Scientist: The target is an archaeal Toprim domain-containing protein, possibly a single domain of it: MTKSKMSSRELERAEYFIKFIDELKIENRDNDLLILVEGKNDILALRLLGFEGPIKPIKGKRLPDLIDEILLEYSRVLILSDWDVEGERLYKKIKFLLESYGIKVEDRYRKEIKSFAKKDVKDVEGLYVYVSGLKSKTRANI

The starting design is a 65-residue minibinder: MSKEEKKKKKRLKRLLKKLEHSIKRLAELIEKLRSGTLDEEDEAALKMVLDQIKRIIRLIRRVLQ

Here is the predicted structure of the unmutated complex.
Amino acid sequence: MTKSKMSSRELERAEYFIKFIDELKIENRDNDLLILVEGKNDILALRLLGFEGPIKPIKGKRLPDLIDEILLEYSRVLILSDWDVEGERLYKKIKFLLESYGIKVEDRYRKEIKSFAKKDVKDVEGLYVYVSGLKSKTRANI
Amino acid sequence: MSKEEKKKKKRLKRLLKKLEHSIKRLAELIEKLRSGTLDEEDEAALKMVLDQIKRIIRLIRRVLQ
């Protein structure tokens, strides 16, 4: 029933990651960072996390049309495909294509999310649940 | 300047930067051709770069019309 409160180290880790997500939200809103996700449900998950900047799905779009949109409108791209085998293949495919046009692909955010959450996050919908859980636990320690 | 004109200039600046990137890659491949060092992988890269340049030019022309 009752779970133990977070240790001081666990609280520091949680607050770090919440702050990291907040920084990513600022980059998306204010610093010309397009976020590519696999599908429309991932967009909703990011909006629920408070992301207000440009987010576009990869699936359901013709790839040439997506490339045209990016070439016209954006300078930096973050790819948040699923963190499973198929999502990593999609990530590598889209990254290679975008970089061949000289489009900057920001890798560090995707890598940090995986490094921090490991197997607790497999997709962007899971990221929403994970971050919401961290926020709930940090409030419970006040 | 109007909102539309600022948007047009931003798009043009982005596209010209990407065109410059592709032209530099093309120049590297032309040098390999001249020096006799162009291999099969380079020929595939050449086809890709030419397609990219064509696409970027088409988008530039659309922005300028």

Where do the two meet?

Colleague: The site spans two helical stretches of the target, P64 to E73 and F96 to Y101, along with loop residues D32, Y74, S75, G102 and I103. The binder presents two helices to it. All the structures are computed, and every effect on binding is a prediction from scoring the modelled interface, with no measurement behind it.

Scientist: The first step is Q to A at position 52, in the binder's second helix. The glutamine hydrogen-bonds to the target's S100 and rests against S100 and Y101. What happens?

Colleague: The ranking is about the same, so the start remains the working design. Alanine keeps only the Y101 contact. The binder's I56 shifts from Y101 to L71, and its K18 gains hydrogen bonds to the backbone of target L71 and Y74. The S100 bond appears dispensable, or else compensated.

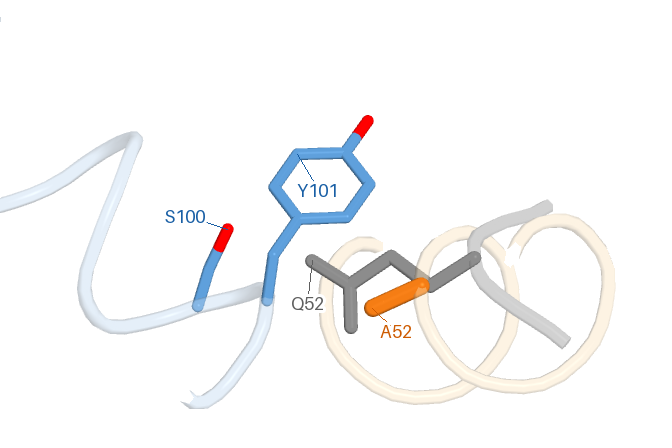
Q to A at binder position 52 beside target S100 and Y101, with the old side chain gray, the new one orange and target residues blue. Dashes in these pictures mark polar contacts in a single prediction; the text follows the consensus of the predictions, so the two can differ.

Scientist: And M to Q at position 48? That methionine only grazes the target's S100.

Colleague: The design holds its rank, and the mutation is not kept. Glutamine brushes target F96 and S100, and contacts this light probably contribute little with either side chain.

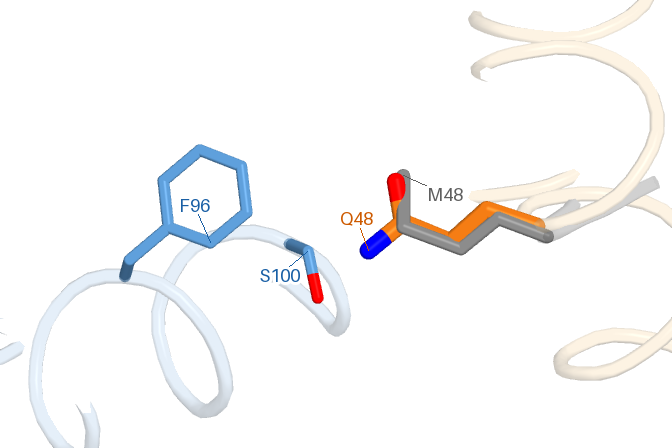
M to Q at binder position 48, with target F96 and S100.

Scientist: The binder's R58 forms a salt bridge with the target's D68. What about R to I at position 58?

Colleague: That ranks lower. Isoleucine makes no lasting contact with the target. Being short and uncharged, it cannot pair with the aspartate, which likely explains the drop.

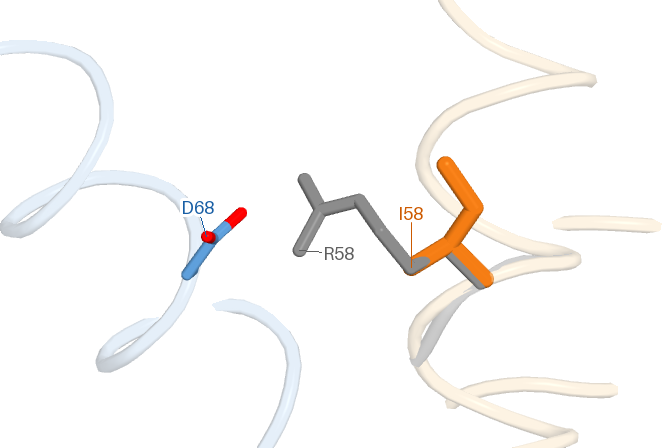
R to I at binder position 58, with target D68.

Scientist: Suppose we make Q to F at position 52, replacing the glutamine that meets target S100 and Y101.

Colleague: The result ranks lower, and its placement on the target is too uncertain to read contacts from. Since alanine is tolerated, the ring's bulk is a likelier problem than the missing hydrogen bond.

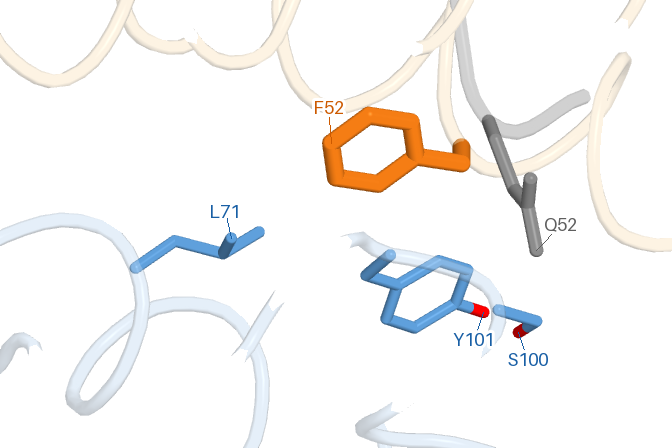
Q to F at binder position 52, with target L71, S100 and Y101.

Scientist: In the first helix, R11 lies against the target's L72 and makes a salt bridge with E73. How does R to F at position 11 fare?

Colleague: It ranks far lower, with no reliable binding geometry. Phenylalanine might seem a good partner for a leucine, but arginine offers both a flexible hydrocarbon stem for L72 and a charge for E73. The ring probably cannot fill that double role.

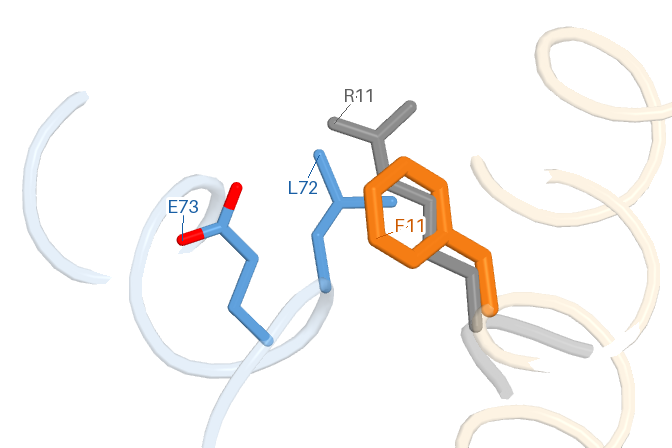
R to F at binder position 11, with target L72 and E73.

Scientist: What about R to Y at position 11, in place of that same arginine against L72 and E73?

Colleague: This also ranks below the working design, though less severely, and the modelled complex is again uncertain. The hydroxyl may suit the acidic surroundings better than a bare ring, but neither aromatic supplies a positive charge.

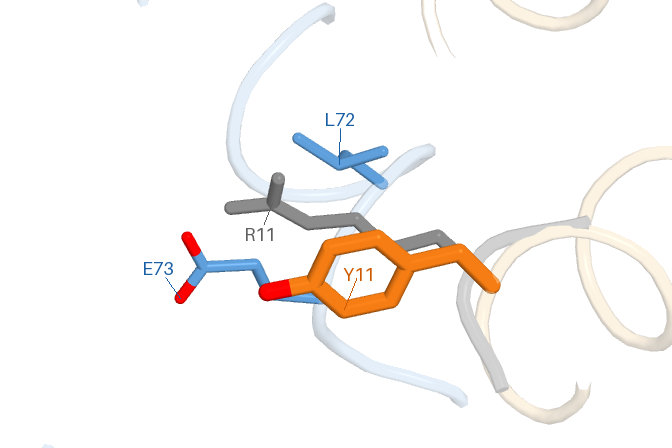
R to Y at binder position 11, with target L72 and E73.

Scientist: The binder's L59 sits against target D68 and L71. What does L to N at position 59 do?

Colleague: The design falls far lower, and the prediction settles on no clear arrangement. Asparagine is shorter and polar, so it presumably gives up the hydrophobic fit against L71.

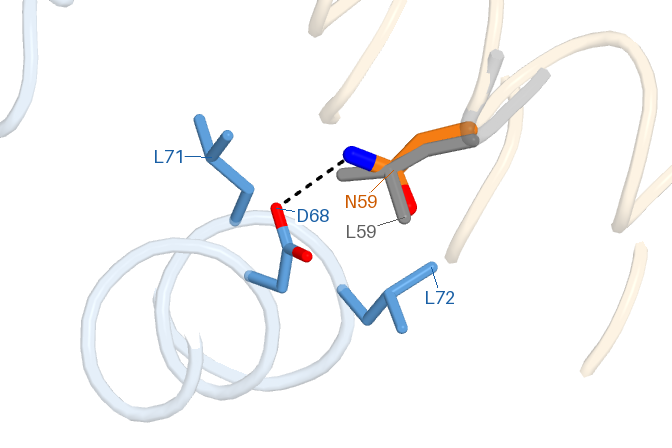
L to N at binder position 59, with target D68, L71 and L72.

Scientist: Take R to Y at position 58, where the arginine pairs with target D68.

Colleague: Tyrosine ranks lower and leaves the docking in doubt. It differs greatly from isoleucine in shape, yet both lack a charge, which points to the lost salt bridge as the shared cost.

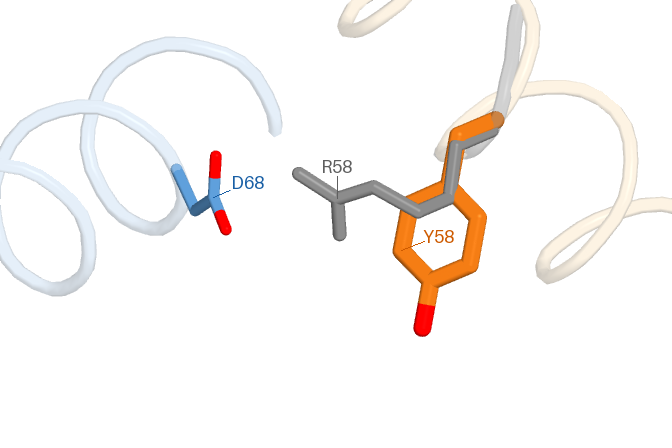
R to Y at binder position 58, with target D68.

Scientist: The binder's R55 forms a salt bridge with target D68, hydrogen-bonds to Y101 and the P64 backbone, and leans on both P64 and Y101. What follows from R to E at position 55?

Colleague: A lower rank, without a trustworthy model of the complex. Glutamate would put a negative charge near D68, and it cannot donate hydrogen bonds as arginine does. Either could matter.

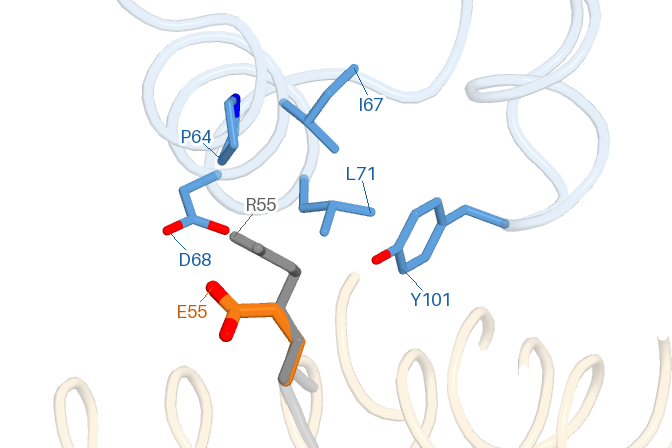
R to E at binder position 55, with target P64, I67, D68, L71 and Y101.

Scientist: The binder's R14 has a salt bridge with target D32, hydrogen bonds to the backbone of L72 and E73, and contact with E73 and Y74. How about R to Q at position 14?

Colleague: It ranks far higher and becomes the working design. Glutamine drops those polar links and nestles against L72, E73 and Y74. Nearby, the binder's R11 gains packing against E73, L15 reaches L72, and K18 bonds to the L71 backbone. K18 loses its contact with G102, and R55 its bond to Y101. The smaller side chain may let the first helix seat better, though the contacts don't fully explain so large a gain.

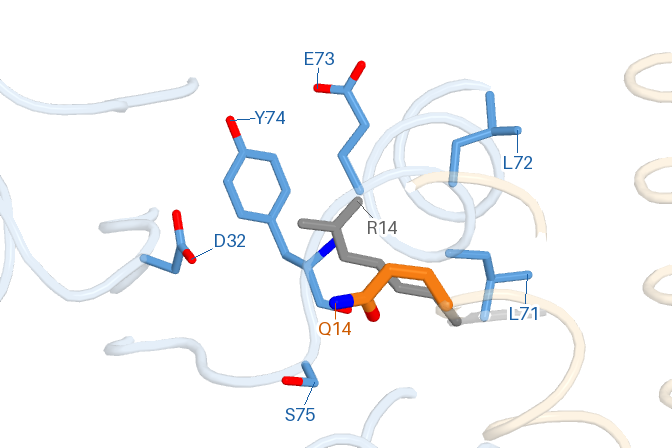
R to Q at binder position 14, with target D32, L71, L72, E73, Y74 and S75.

Scientist: With Q14 in place, consider L to V at position 59, the leucine that touches target D68 and L71.

Colleague: Valine ranks far lower, and no dependable pose emerges. Taken with asparagine, this suggests that being hydrophobic is not enough and that leucine's reach and shape matter. Valine also favors helices less.

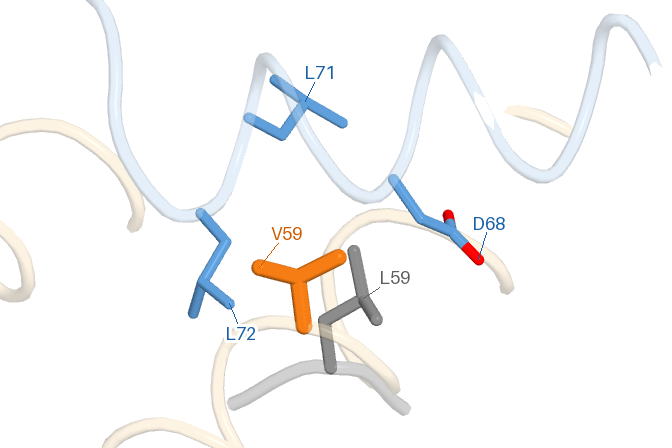
L to V at binder position 59, with target D68, L71 and L72.

Scientist: R55 still bonds to the target's P64 backbone, pairs with D68 and lies against Y101. What of R to T at position 55?

Colleague: That step ranks far lower. Threonine only skims D68, L71 and Y101. Like glutamate, it lacks the long, positively charged side chain that seems needed to link P64 and D68.

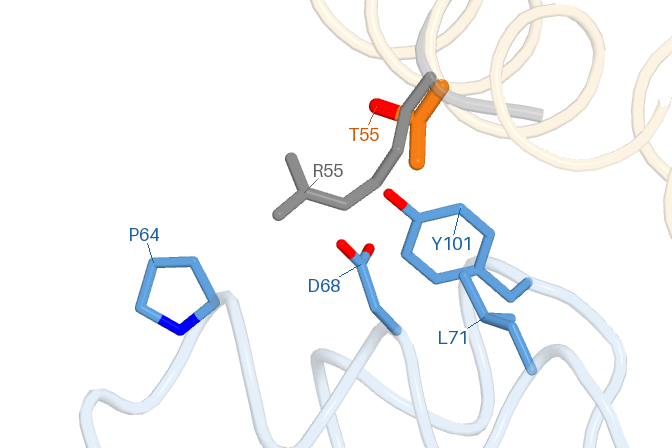
R to T at binder position 55, with target P64, D68, L71 and Y101.

Scientist: In the working design, H21 hydrogen-bonds to the backbone of target S100 and G102 and touches Y101 and G102. And H to S at position 21?

Colleague: It comes out far lower. Serine has no stable contact, probably because it is too short to reach. The binder's R11 also loses packing against L72 and E73, and Q14 against E73. New hydrogen bonds from R11 to the L72 backbone, K18 to the Y101 backbone and R55 to Y101 don't make up the difference.

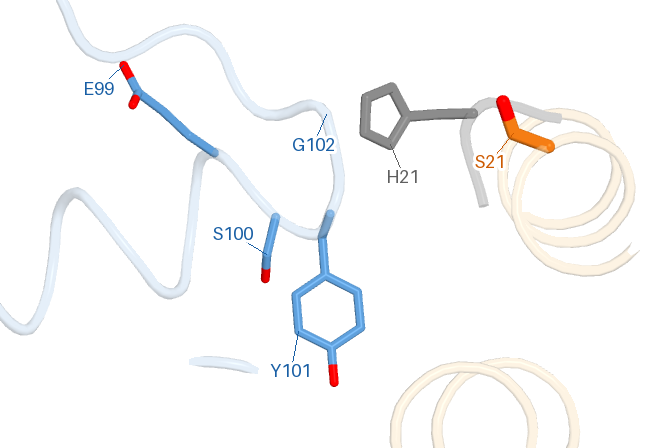
H to S at binder position 21, with target E99, S100, Y101 and G102.

Scientist: The binder's I56 rests on the target's Y101. How does I to H at position 56 rank?

Colleague: Far lower, with the binder's position unresolved. A flat, polar ring is probably a poor substitute for a branched hydrocarbon against that tyrosine.

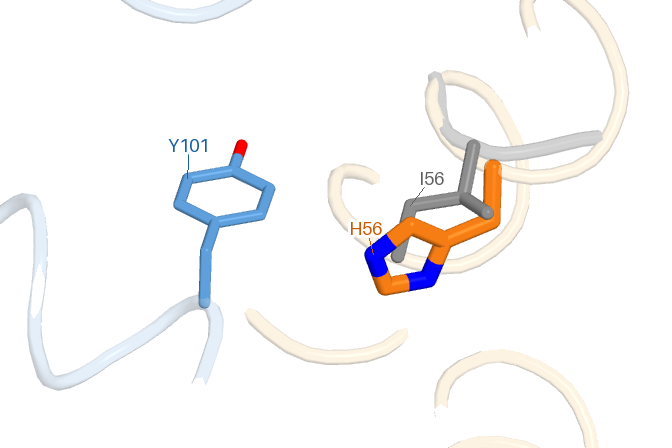
I to H at binder position 56, with target Y101.

Scientist: The binder's S22 makes no consistent contact with the target. What does S to L at position 22 bring?

Colleague: A higher rank, so it joins Q14 in the working design. Leucine reaches the target's Y101, and the binder's I56 gains contact with L71. The likely benefit is more nonpolar surface against the tyrosine, and leucine may also steady the helix.

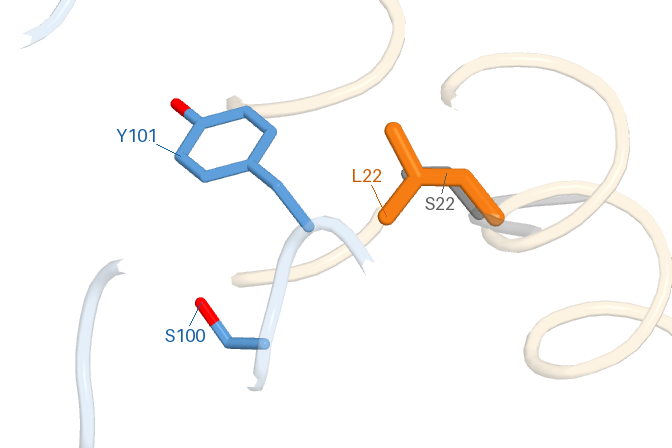
S to L at binder position 22, with target S100 and Y101.

Scientist: Q52 now hydrogen-bonds to target S100 and touches Y101. What about Q to N at position 52?

Colleague: The rank is essentially unchanged, so glutamine stays. Asparagine bonds to both S100 and Y101 and keeps the Y101 packing. The binder's R55 gains contact with Y101, while H21 loses its bond to the S100 backbone. These changes may roughly cancel.

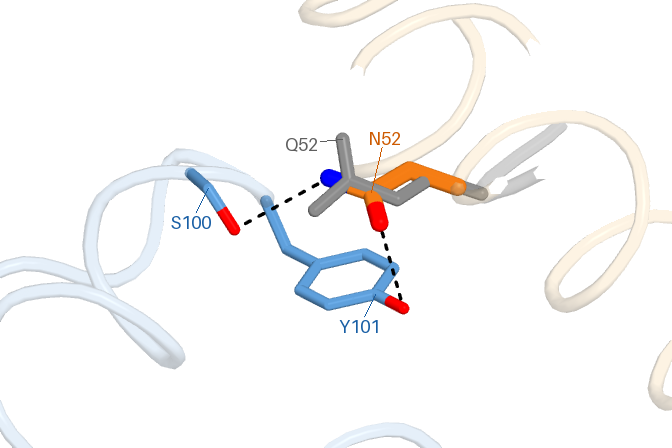
Q to N at binder position 52, with target S100 and Y101.

Scientist: Which design is best overall?

Colleague: The one with R to Q at position 14 and S to L at position 22. It ranks far higher than the start, and its interface is predicted with confidence: MSKEEKKKKKRLKQLLKKLEHLIKRLAELIEKLRSGTLDEEDEAALKMVLDQIKRIIRLIRRVLQ

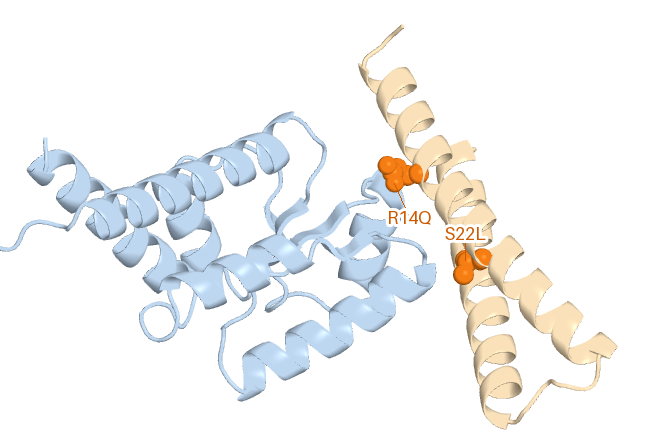
The final complex, with the target pale blue, the binder pale orange and the side chains that differ from the start as orange spheres.

Scientist: So what does this target want from a binder?

Colleague: The predictions favor nonpolar cover for the target's L71 and Y101, supplied by the binder's L22, I56 and L59, with L15 and K18 also in contact but untested. They favor arginine at binder positions 11 and 55, facing target E73 and D68. Arginine is also preferred at 58 in the starting design, although its salt bridge is not evident in the final model. Histidine suits position 21, where it reaches the target's backbone, and glutamine ranks well above arginine at 14, so a salt bridge is not always worth keeping.

Position 48 tolerates glutamine, and 52 accepts alanine or asparagine. The predictions advise against aromatic rings at 11, 52 and 58, histidine at 56, shorter side chains at 21, 55 and 59, and giving up the positive charges that face D68 and E73.